# Matching a minibinder to gas vesicle protein F1

How can a small helical protein cover a surface where aromatic and aliphatic side chains lie among acids, bases and amides? Gas vesicle protein F1 from Halobacterium salinarum poses this problem: burying its nonpolar patches also takes water from polar groups, which then need partners. All structures and binding outcomes here are computed, and none has been tested by experiment.

Target sequence: MTENLYTYGIIEQEDLELDVEGVAGAEQVYTVDYKTLSAVVSDIDTTDPERTDEDVEAHNNVLQEVLKHEEERTVVPMSFGMAFKSARTLKGVLRGARRALRSTLNDIEGTVELGVKILGPGDDTVPREEIQENVTDQLADLSINETENDLFTDRLIINKSYLVDFEKRDAFDSAIDDVEAEYDELTIQYTGPWPPYNFVDIHIGAEQQQGGR

Starting binder: SLDKVILHLAEQEYVIIALGNPRRRQVFEVLKEALRNSRTLEEFKERVAEELERRGLDSEDDVAHARPIIEEAL

Predicted complex (target, then binder):
Amino acid sequence: MTENLYTYGIIEQEDLELDVEGVAGAEQVYTVDYKTLSAVVSDIDTTDPERTDEDVEAHNNVLQEVLKHEEERTVVPMSFGMAFKSARTLKGVLRGARRALRSTLNDIEGTVELGVKILGPGDDTVPREEIQENVTDQLADLSINETENDLFTDRLIINKSYLVDFEKRDAFDSAIDDVEAEYDELTIQYTGPWPPYNFVDIHIGAEQQQGGR
Amino acid sequence: SLDKVILHLAEQEYVIIALGNPRRRQVFEVLKEALRNSRTLEEFKERVAEELERRGLDSEDDVAHARPIIEEAL
């Protein structure tokens, strides 16, 4: 029925069809191809979806399912609300953003985003800066890139995202085990894989939508 | 515990910054500020309620989104 397509993200050209809960109550997510790219989409009754908490979670959940479906794959997330009247309109946006999307996919190909968080007591009973330096040194050679996320409380000693080559995943896991053993008095959370929100510009394509239709 | 709240907020930051709506981002900032200034879960909950009221973010629709984060900490 619907002619509009809600877009979640971009992958290497591949035919996917997933029975997952999507934005605006969609029950299936599928792909629309443009050259070497595929856009992950679902049907939607509007081109201006409301950004509700439920739909923000659905957008993220779809990307998580795509990331892990049958095998881990590279996905470039798009910002919330990228909805188009037709596949032709969507392909026009992809055409305008093709170089940026291709470059982004190439930059993160064969990688996964992993998260590392370490909590301490929030005082000087532990050497915060020494721990930060030691953990960073242990993980730096095992990742392609890293970002620091907000240390919004002095109890957060580490809040980092790492972009890790698939082939280095086991070594990274082992390094995290070593960190946990060394700092068994601290709380360490190791999470992922995540859509690579911290390593890509999720606003690719939004200028074409805003400026042209 | 506060540990679970802190870790849950840190995990949600990726999604809230990238995809969230403006009011949820404001609620998220209130939660982060309250965590900075709180030593106990009770103190945290009190600060959140006070600051949400002060900012006019205390409607049932606004608060509903914060409850699962706080309750999962338990």
């Amino acid at each position: 029925m619907t002619e509009n397509l809600y877009t979640y993200g971009i992958i290497e050209q591949e035919d996917l069809e997933l029975d997952v809960e999507g934005v605006a109550g969609a029950e299936q997510v599928y792909t629309v191809d443009y050259k070497t790219l595929s856009a992950v989409v679902s049907d939607i009754d509007t081109t201006d979806p409301e950004r509700t908490d439920e739909d923000v979670e659905a957008h993220n959940n779809v990307l998580q399912e795509v990331l892990k479906h049958e095998e881990e794959r590279t996905v470039v997330p798009m910002s919330f609300g990228m909805a188009f009247k037709s596949a032709r309109t969507l392909k026009g946006v992809l055409r305008g953003a093709r170089r940026a999307l291709r470059s982004t996919l190439n930059d993160i190909e064969g990688t996964v985003e992993l998260g590392v968080k370490i909590l301490g007591p929030g005082d000087d009973t532990v050497p915060r800066e020494e721990i930060q330096e030691n953990v960073t040194d242990q993980l730096a050679d095992l990742s392609i890139n890293e970002t620091e996320n907000d240390l919004f409380t002095d109890r957060l000693i580490i809040n980092k995202s790492y972009l890790v080559d698939f082939e280095k995943r086991d070594a990274f896991d082992s390094a995290i085990d070593d960190v946990e053993a060394e700092y068994d008095e601290l709380t360490i959370q190791y999470t992922g894989p995540w859509p690579p929100y911290n390593f890509v510009d999720i606003h690719i394509g939004a200028e074409q939508q805003q400026g042209g239709r | 515990s506060l540990d679970k709240v802190i870790l849950h907020l840190a995990e949600q930051e990726y999604v809230i910054i990238a995809l969230g709506n403006p009011r949820r981002r404001q609620v998220f900032e209130v939660l982060k500020e309250a965590l900075r200034n709180s030593r106990t879960l009770e103190e945290f909950k009190e600060r959140v309620a006070e600051e949400l009221e002060r900012r006019g973010l205390d409607s049932e629709d606004d608060v509903a989104h914060a409850r699962p984060i706080i309750e999962e900490a338990l």

Mutations always refer to the binder. Each variant is made from and compared with the reference, the best design so far.

## 1. Leu19Phe + Gly20Tyr + Arg36Trp

Problem: Binder Leu19 nestles among target Val56, His59 and Phe80, binder Gly20 grazes target Arg51, and binder Arg36 hydrogen-bonds to the target's Phe152 backbone. What do three aromatic replacements do?

Solution: Computed binding goes down. No reliable pose emerges, so contacts cannot show which mutation is responsible.

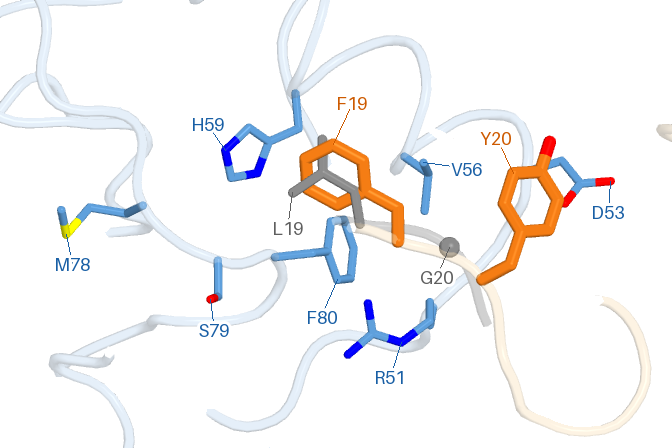
Leu19Phe + Gly20Tyr near target Val56, His59 and Phe80, with old side chains gray, new ones orange and target residues blue. The close-ups each come from a single predicted structure, whose polar contacts are dashed; the discussion ignores those that don't recur across predictions.

## 2. Ala18Arg + Gly20Tyr + Asn21Gly

Problem: Binder Ala18 and Asn21 rest on target Tyr197 and Arg51 respectively, while binder Gly20 makes little contact. What if all three change?

Solution: The predicted gain is large, and this becomes the reference. Binder Arg18 hydrogen-bonds to target Asn198, while binder Tyr20 covers target Asp53 and Val56 and hydrogen-bonds to Glu57. The longer side chains probably reach unused surface, and glycine may relax the loop, but their contributions cannot be separated.

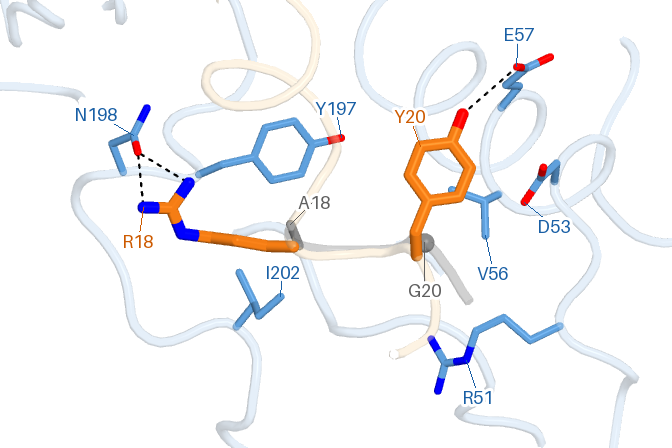
Ala18Arg + Gly20Tyr near target Asp53, Val56, Glu57 and Asn198.

## 3. Ile69Asp

Problem: Binder Ile69, in helix 4, only brushes target Asp53. How does an acid fare here?

Solution: It gives a poorer predicted binder. The aspartate finds no lasting target contact, and may be repelled by Asp53 or disturb the binder's own packing.

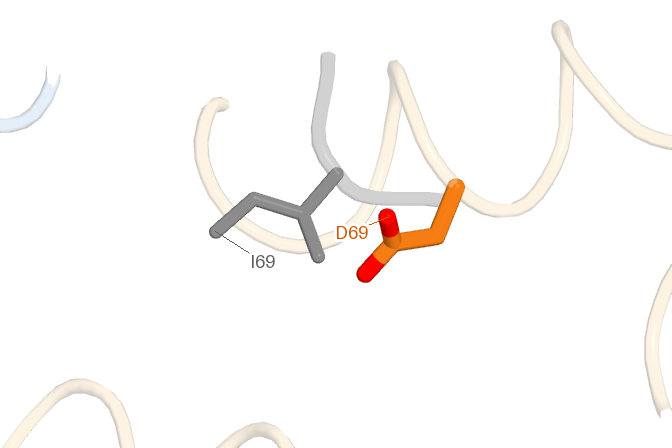
Ile69Asp, with the old binder overlaid on the new pose.

## 4. Tyr14Asn + Leu35Asn

Problem: Binder Tyr14 lies against target Gly115 and Trp194, and binder Leu35 against target Phe152. What happens with two amides?

Solution: Computed binding holds level. The pose shifts, with binder Asn14 hydrogen-bonding to target Lys117 and Gln189 and binder Asn35 out of contact. New polar bonds may offset lost packing.

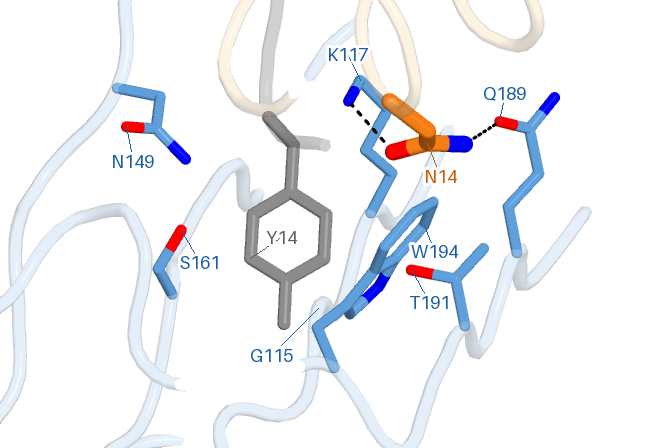
Tyr14Asn near target Lys117, Gln189 and Trp194.

## 5. Arg24Tyr

Problem: Binder Arg24, in helix 2, forms a salt bridge with target Asp53. What does a neutral ring do there?

Solution: It is expected to reduce affinity. Tyrosine merely grazes target Arg51, so the missing charge pair is the likely cause.

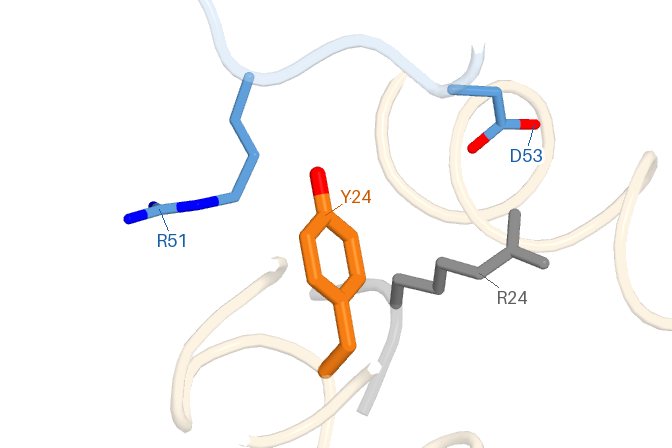
Arg24Tyr near target Arg51 and Asp53.

## 6. Tyr14Thr

Problem: In helix 1, binder Tyr14 meets target Gly115 and Trp194, and its backbone hydrogen-bonds to target Asn198. What if it shrinks to threonine?

Solution: Computed binding goes up, and the mutation is kept. The backbone bond survives while the ring's packing disappears. No new contact explains the gain, though the ring may have crowded this spot.

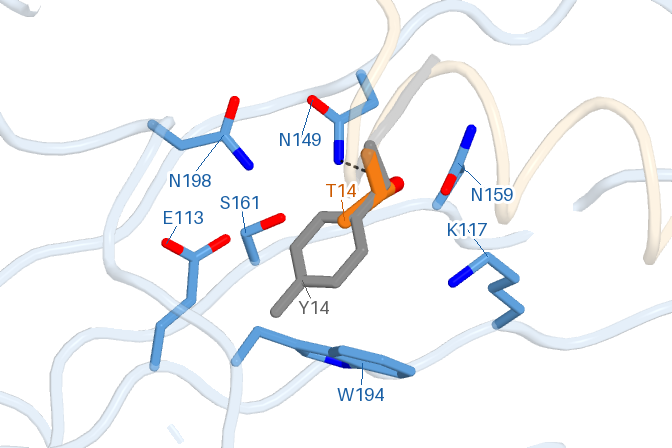
Tyr14Thr near target Lys117, Trp194 and Asn198.

## 7. Ile17Arg + His65Phe

Problem: Neither binder Ile17, in helix 1, nor His65, in helix 4, consistently touches the target. Does replacing them matter?

Solution: A slight predicted gain makes this the reference. Binder Arg17 hydrogen-bonds to target Asn198, while the phenylalanine only skims target Asp53. The added bond is a plausible cause, but neither mutation is tested alone.

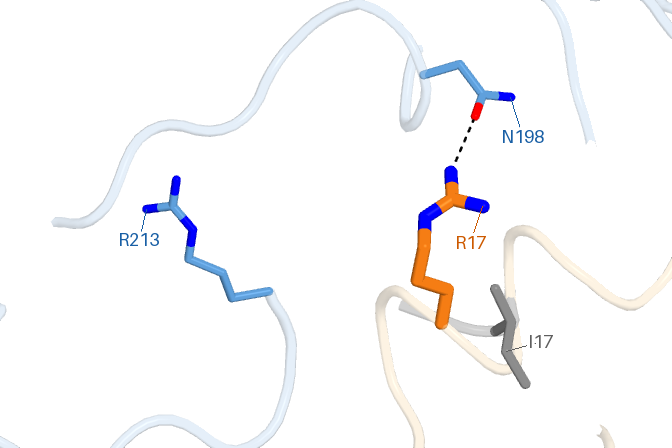
Ile17Arg near target Asn198 and Arg213.

## 8. Arg24Lys

Problem: Binder Arg24 both leans on target Asp53 and pairs with its charge. How does lysine compare?

Solution: Predicted affinity is about the same, and arginine stays. Lysine preserves the salt bridge that tyrosine loses, suggesting that charge matters more than exact shape.

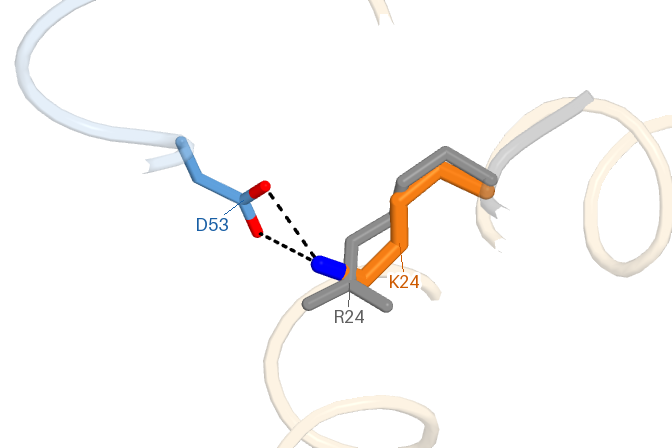
Arg24Lys beside target Asp53.

## 9. Arg36Met

Problem: Binder Arg36, in helix 2, now only grazes target Leu151, Phe152 and Thr153. What follows from removing its charge?

Solution: Computed binding hardly moves. Methionine touches the loop just as lightly, so this position probably contributes little.

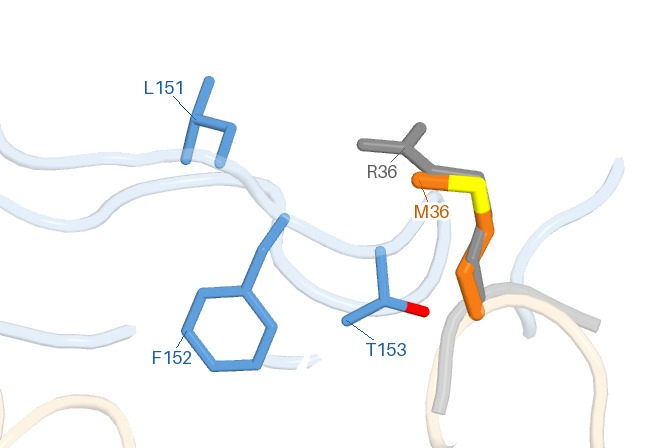
Arg36Met near target Leu151, Phe152 and Thr153.

## 10. Glu13Asn

Problem: Binder Glu13, in helix 1, sits near the like charge of target Asp150. What does a neutral amide change?

Solution: There is no clear predicted gain or loss. Asparagine removes the charge but scarcely reaches Asp150. The repulsion may be weak, perhaps screened by water.

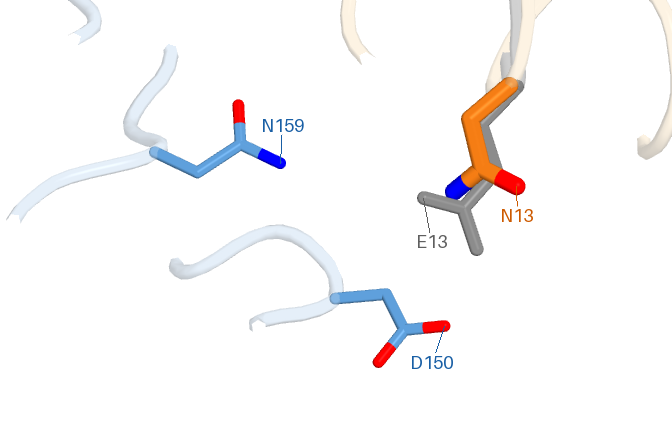
Glu13Asn near target Asp150 and Asn159.

## 11. Leu7Trp + Glu11His + Thr14Asn

Problem: Binder Leu7 lies on target strand residues Lys117, Leu119 and Gln189, binder Glu11 on target Trp194, and binder Thr14 by target Tyr197 and Asn198. How does reshaping this face turn out?

Solution: The variant is a poorer predicted binder. The new residues keep those partners, and tryptophan adds target Thr187, while binder Val15 leaves target Asn60. The indole may be too bulky, but the contacts identify no clear cause.

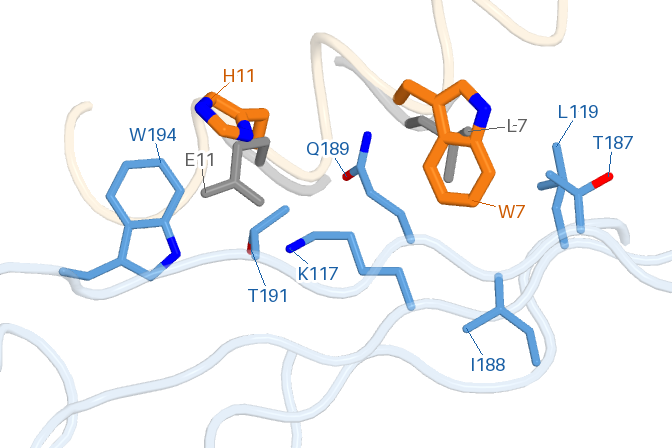
Leu7Trp + Glu11His near target Leu119, Thr187 and Trp194.

## 12. Glu11Asp + Asp61Glu

Problem: Binder Glu11 rests on target Trp194, while binder Asp61, in helix 4, has no stable target partner. Does the length of these acids matter?

Solution: Expected affinity is essentially unchanged. Binder Asp11 trades the ring for a salt bridge to target Lys117 and a hydrogen bond to Gln189, apparently an even exchange. Binder Glu61 remains unengaged.

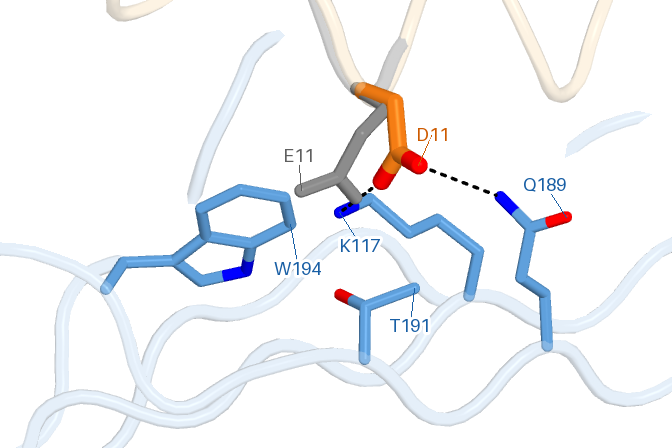
Glu11Asp near target Lys117, Gln189 and Trp194.

## 13. Arg18Asp

Problem: Binder Arg18 now hydrogen-bonds to the target backbone at Tyr197 and Val200 and forms a salt bridge with Asp201. What does reversing its charge do?

Solution: The result is a predicted loss. Aspartate touches target Tyr197 and Arg213 but makes none of those bonds, probably because it can neither donate to backbone carbonyls nor pair with another acid.

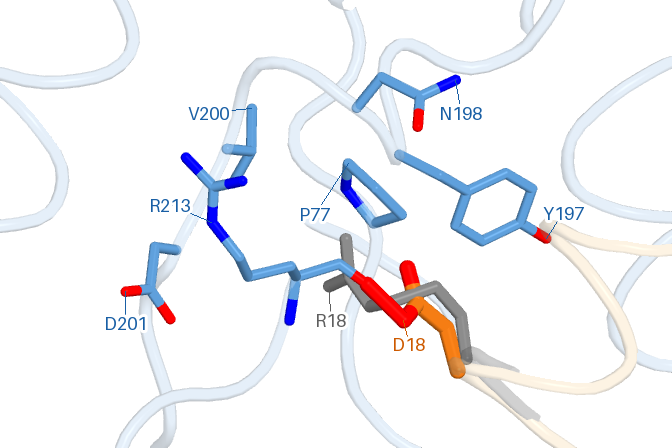
Arg18Asp near target Tyr197, Val200 and Asp201.

## 14. Leu19Tyr

Problem: Binder Leu19 sits among target Val56, His59, Asn60 and Tyr197. How does tyrosine fare in this space?

Solution: It makes a comparable predicted binder. The ring exchanges target Val56 and Asn60 for Ser79 and Phe80, and hydrogen-bonds to the Met78 backbone. The pocket seems to accept either shape.

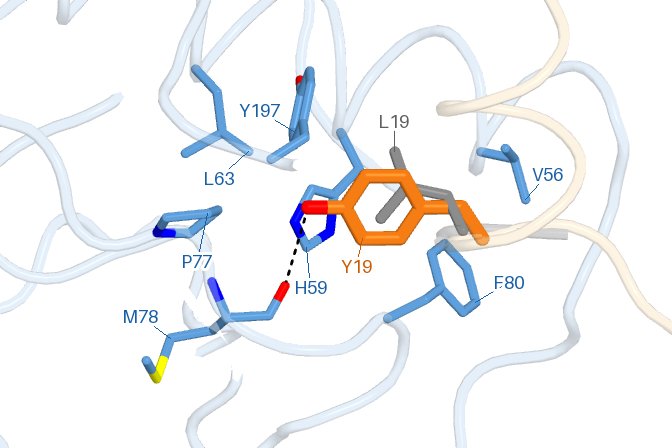
Leu19Tyr near target His59, Met78, Phe80 and Tyr197.

## 15. Arg25Tyr

Problem: Binder Arg25, in helix 2, has no persistent target contact. What does an aromatic residue do here?

Solution: Computed binding stays put. Tyrosine also finds no partner, suggesting that the position lies outside the interface.

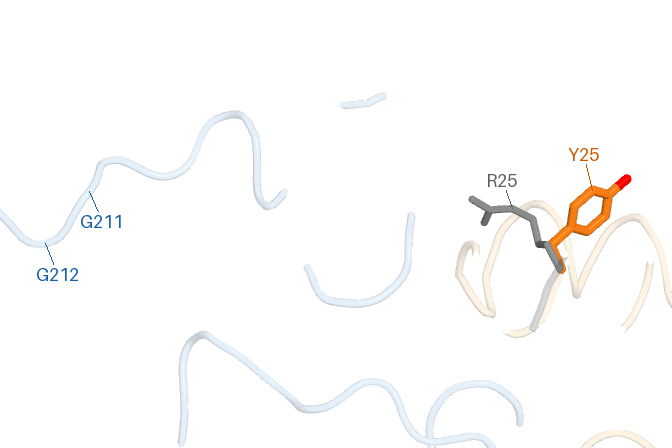
Arg25Tyr with target Gly211 and Gly212.

## 16. Tyr20Leu + Arg25Ser

Problem: Binder Tyr20 covers target Asp53 and Val56 and hydrogen-bonds to Glu57, whereas binder Arg25 is unengaged. What if both become smaller?

Solution: The pair is expected to reduce affinity. Leucine only brushes target Arg51 and Val56, and serine makes no lasting contact. Losing the ring and hydroxyl at position 20 is the likelier cause, although serine could also destabilize helix 2.

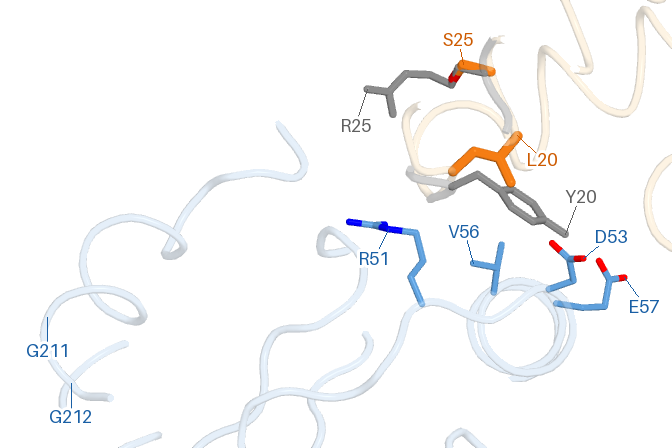
Tyr20Leu + Arg25Ser with target Asp53, Val56, Glu57 and Gly211.

## 17. Glu11Met

Problem: Binder Glu11 lies against target Trp194. How does a nonpolar side chain of similar length compare?

Solution: Predicted binding is much the same. Methionine rests on the same ring, so this contact probably does not depend on charge.

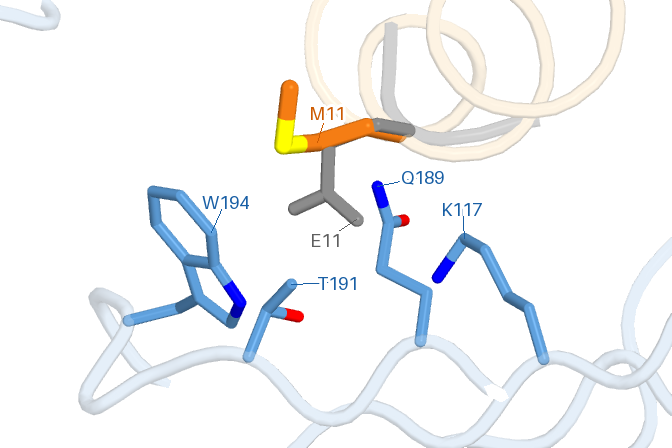
Glu11Met near target Gln189, Thr191 and Trp194.

## 18. Pro68Arg

Problem: Binder Pro68, in helix 4, makes no regular contact with the target. What happens with arginine?

Solution: This is a better predicted binder and becomes the reference. Binder Arg68 joins Arg24 in forming a salt bridge to target Asp53. The added attraction probably helps, and removing proline may also steady the helix.

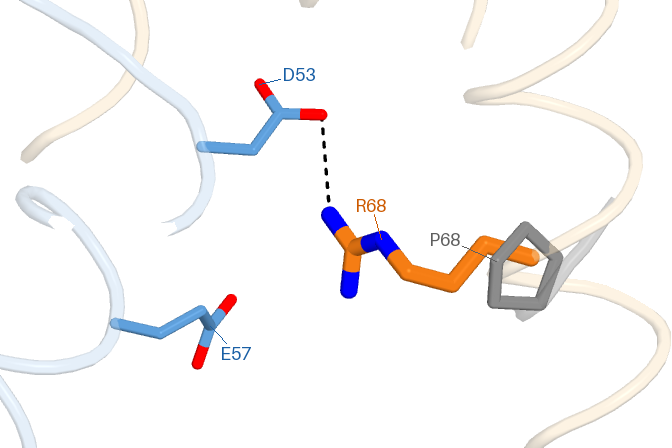
Pro68Arg near target Asp53 and Glu57.

## 19. Val15Leu

Problem: Binder Val15, in helix 1, touches target Asn60. What does one more carbon do?

Solution: Computed binding is little changed, so valine stays. Leucine also reaches target Tyr197, but binder Leu7 loses target Lys117, and the effects may cancel.

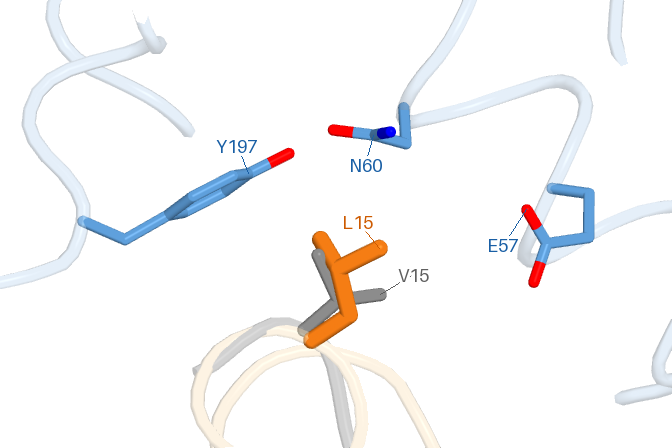
Val15Leu near target Glu57, Asn60 and Tyr197.

## What this target wants

The best design carries Tyr14Thr + Ile17Arg + Ala18Arg + Gly20Tyr + Asn21Gly + His65Phe + Pro68Arg. It is a far better predicted binder than the start, and its interface is modelled with confidence.

Final binder: SLDKVILHLAEQETVIRRLYGPRRRQVFEVLKEALRNSRTLEEFKERVAEELERRGLDSEDDVAFARRIIEEAL

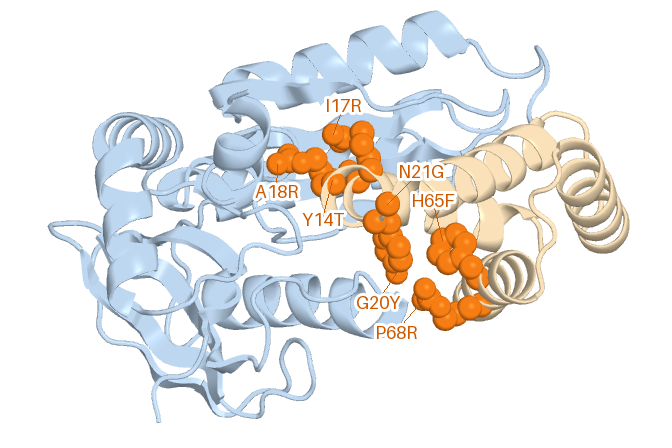
The final complex, with the target pale blue, the binder pale orange and side chains that differ from the start as orange spheres.

The modelled interface rests on a nonpolar face, with binder Ile6, Leu7, Leu9, Ala10 and Leu35 covering the region around target Leu119 and Phe152. Binder Asp3 and Lys32 flank it with salt bridges to target Arg155 and Asp150. Leucine or tyrosine at binder position 19 fills the space by target His59 and Tyr197.

Around that core, the predictions favor positive charges at binder positions 24 and 68 facing target Asp53, and tyrosine at 20 reaching target Val56 and Glu57. Along the target loop from Tyr197 to Asp201, they favor hydrogen-bond donors on the binder: a compact threonine at 14, arginine at 18 and, less certainly, arginine at 17.

Binder positions 11, 13, 15, 25 and 36 tolerate the single mutations tried. The predictions disfavor acids at 18 or 69 and a neutral ring at 24. Leucine at 20 and tryptophan at 7 also warrant caution, though each appears only alongside other mutations.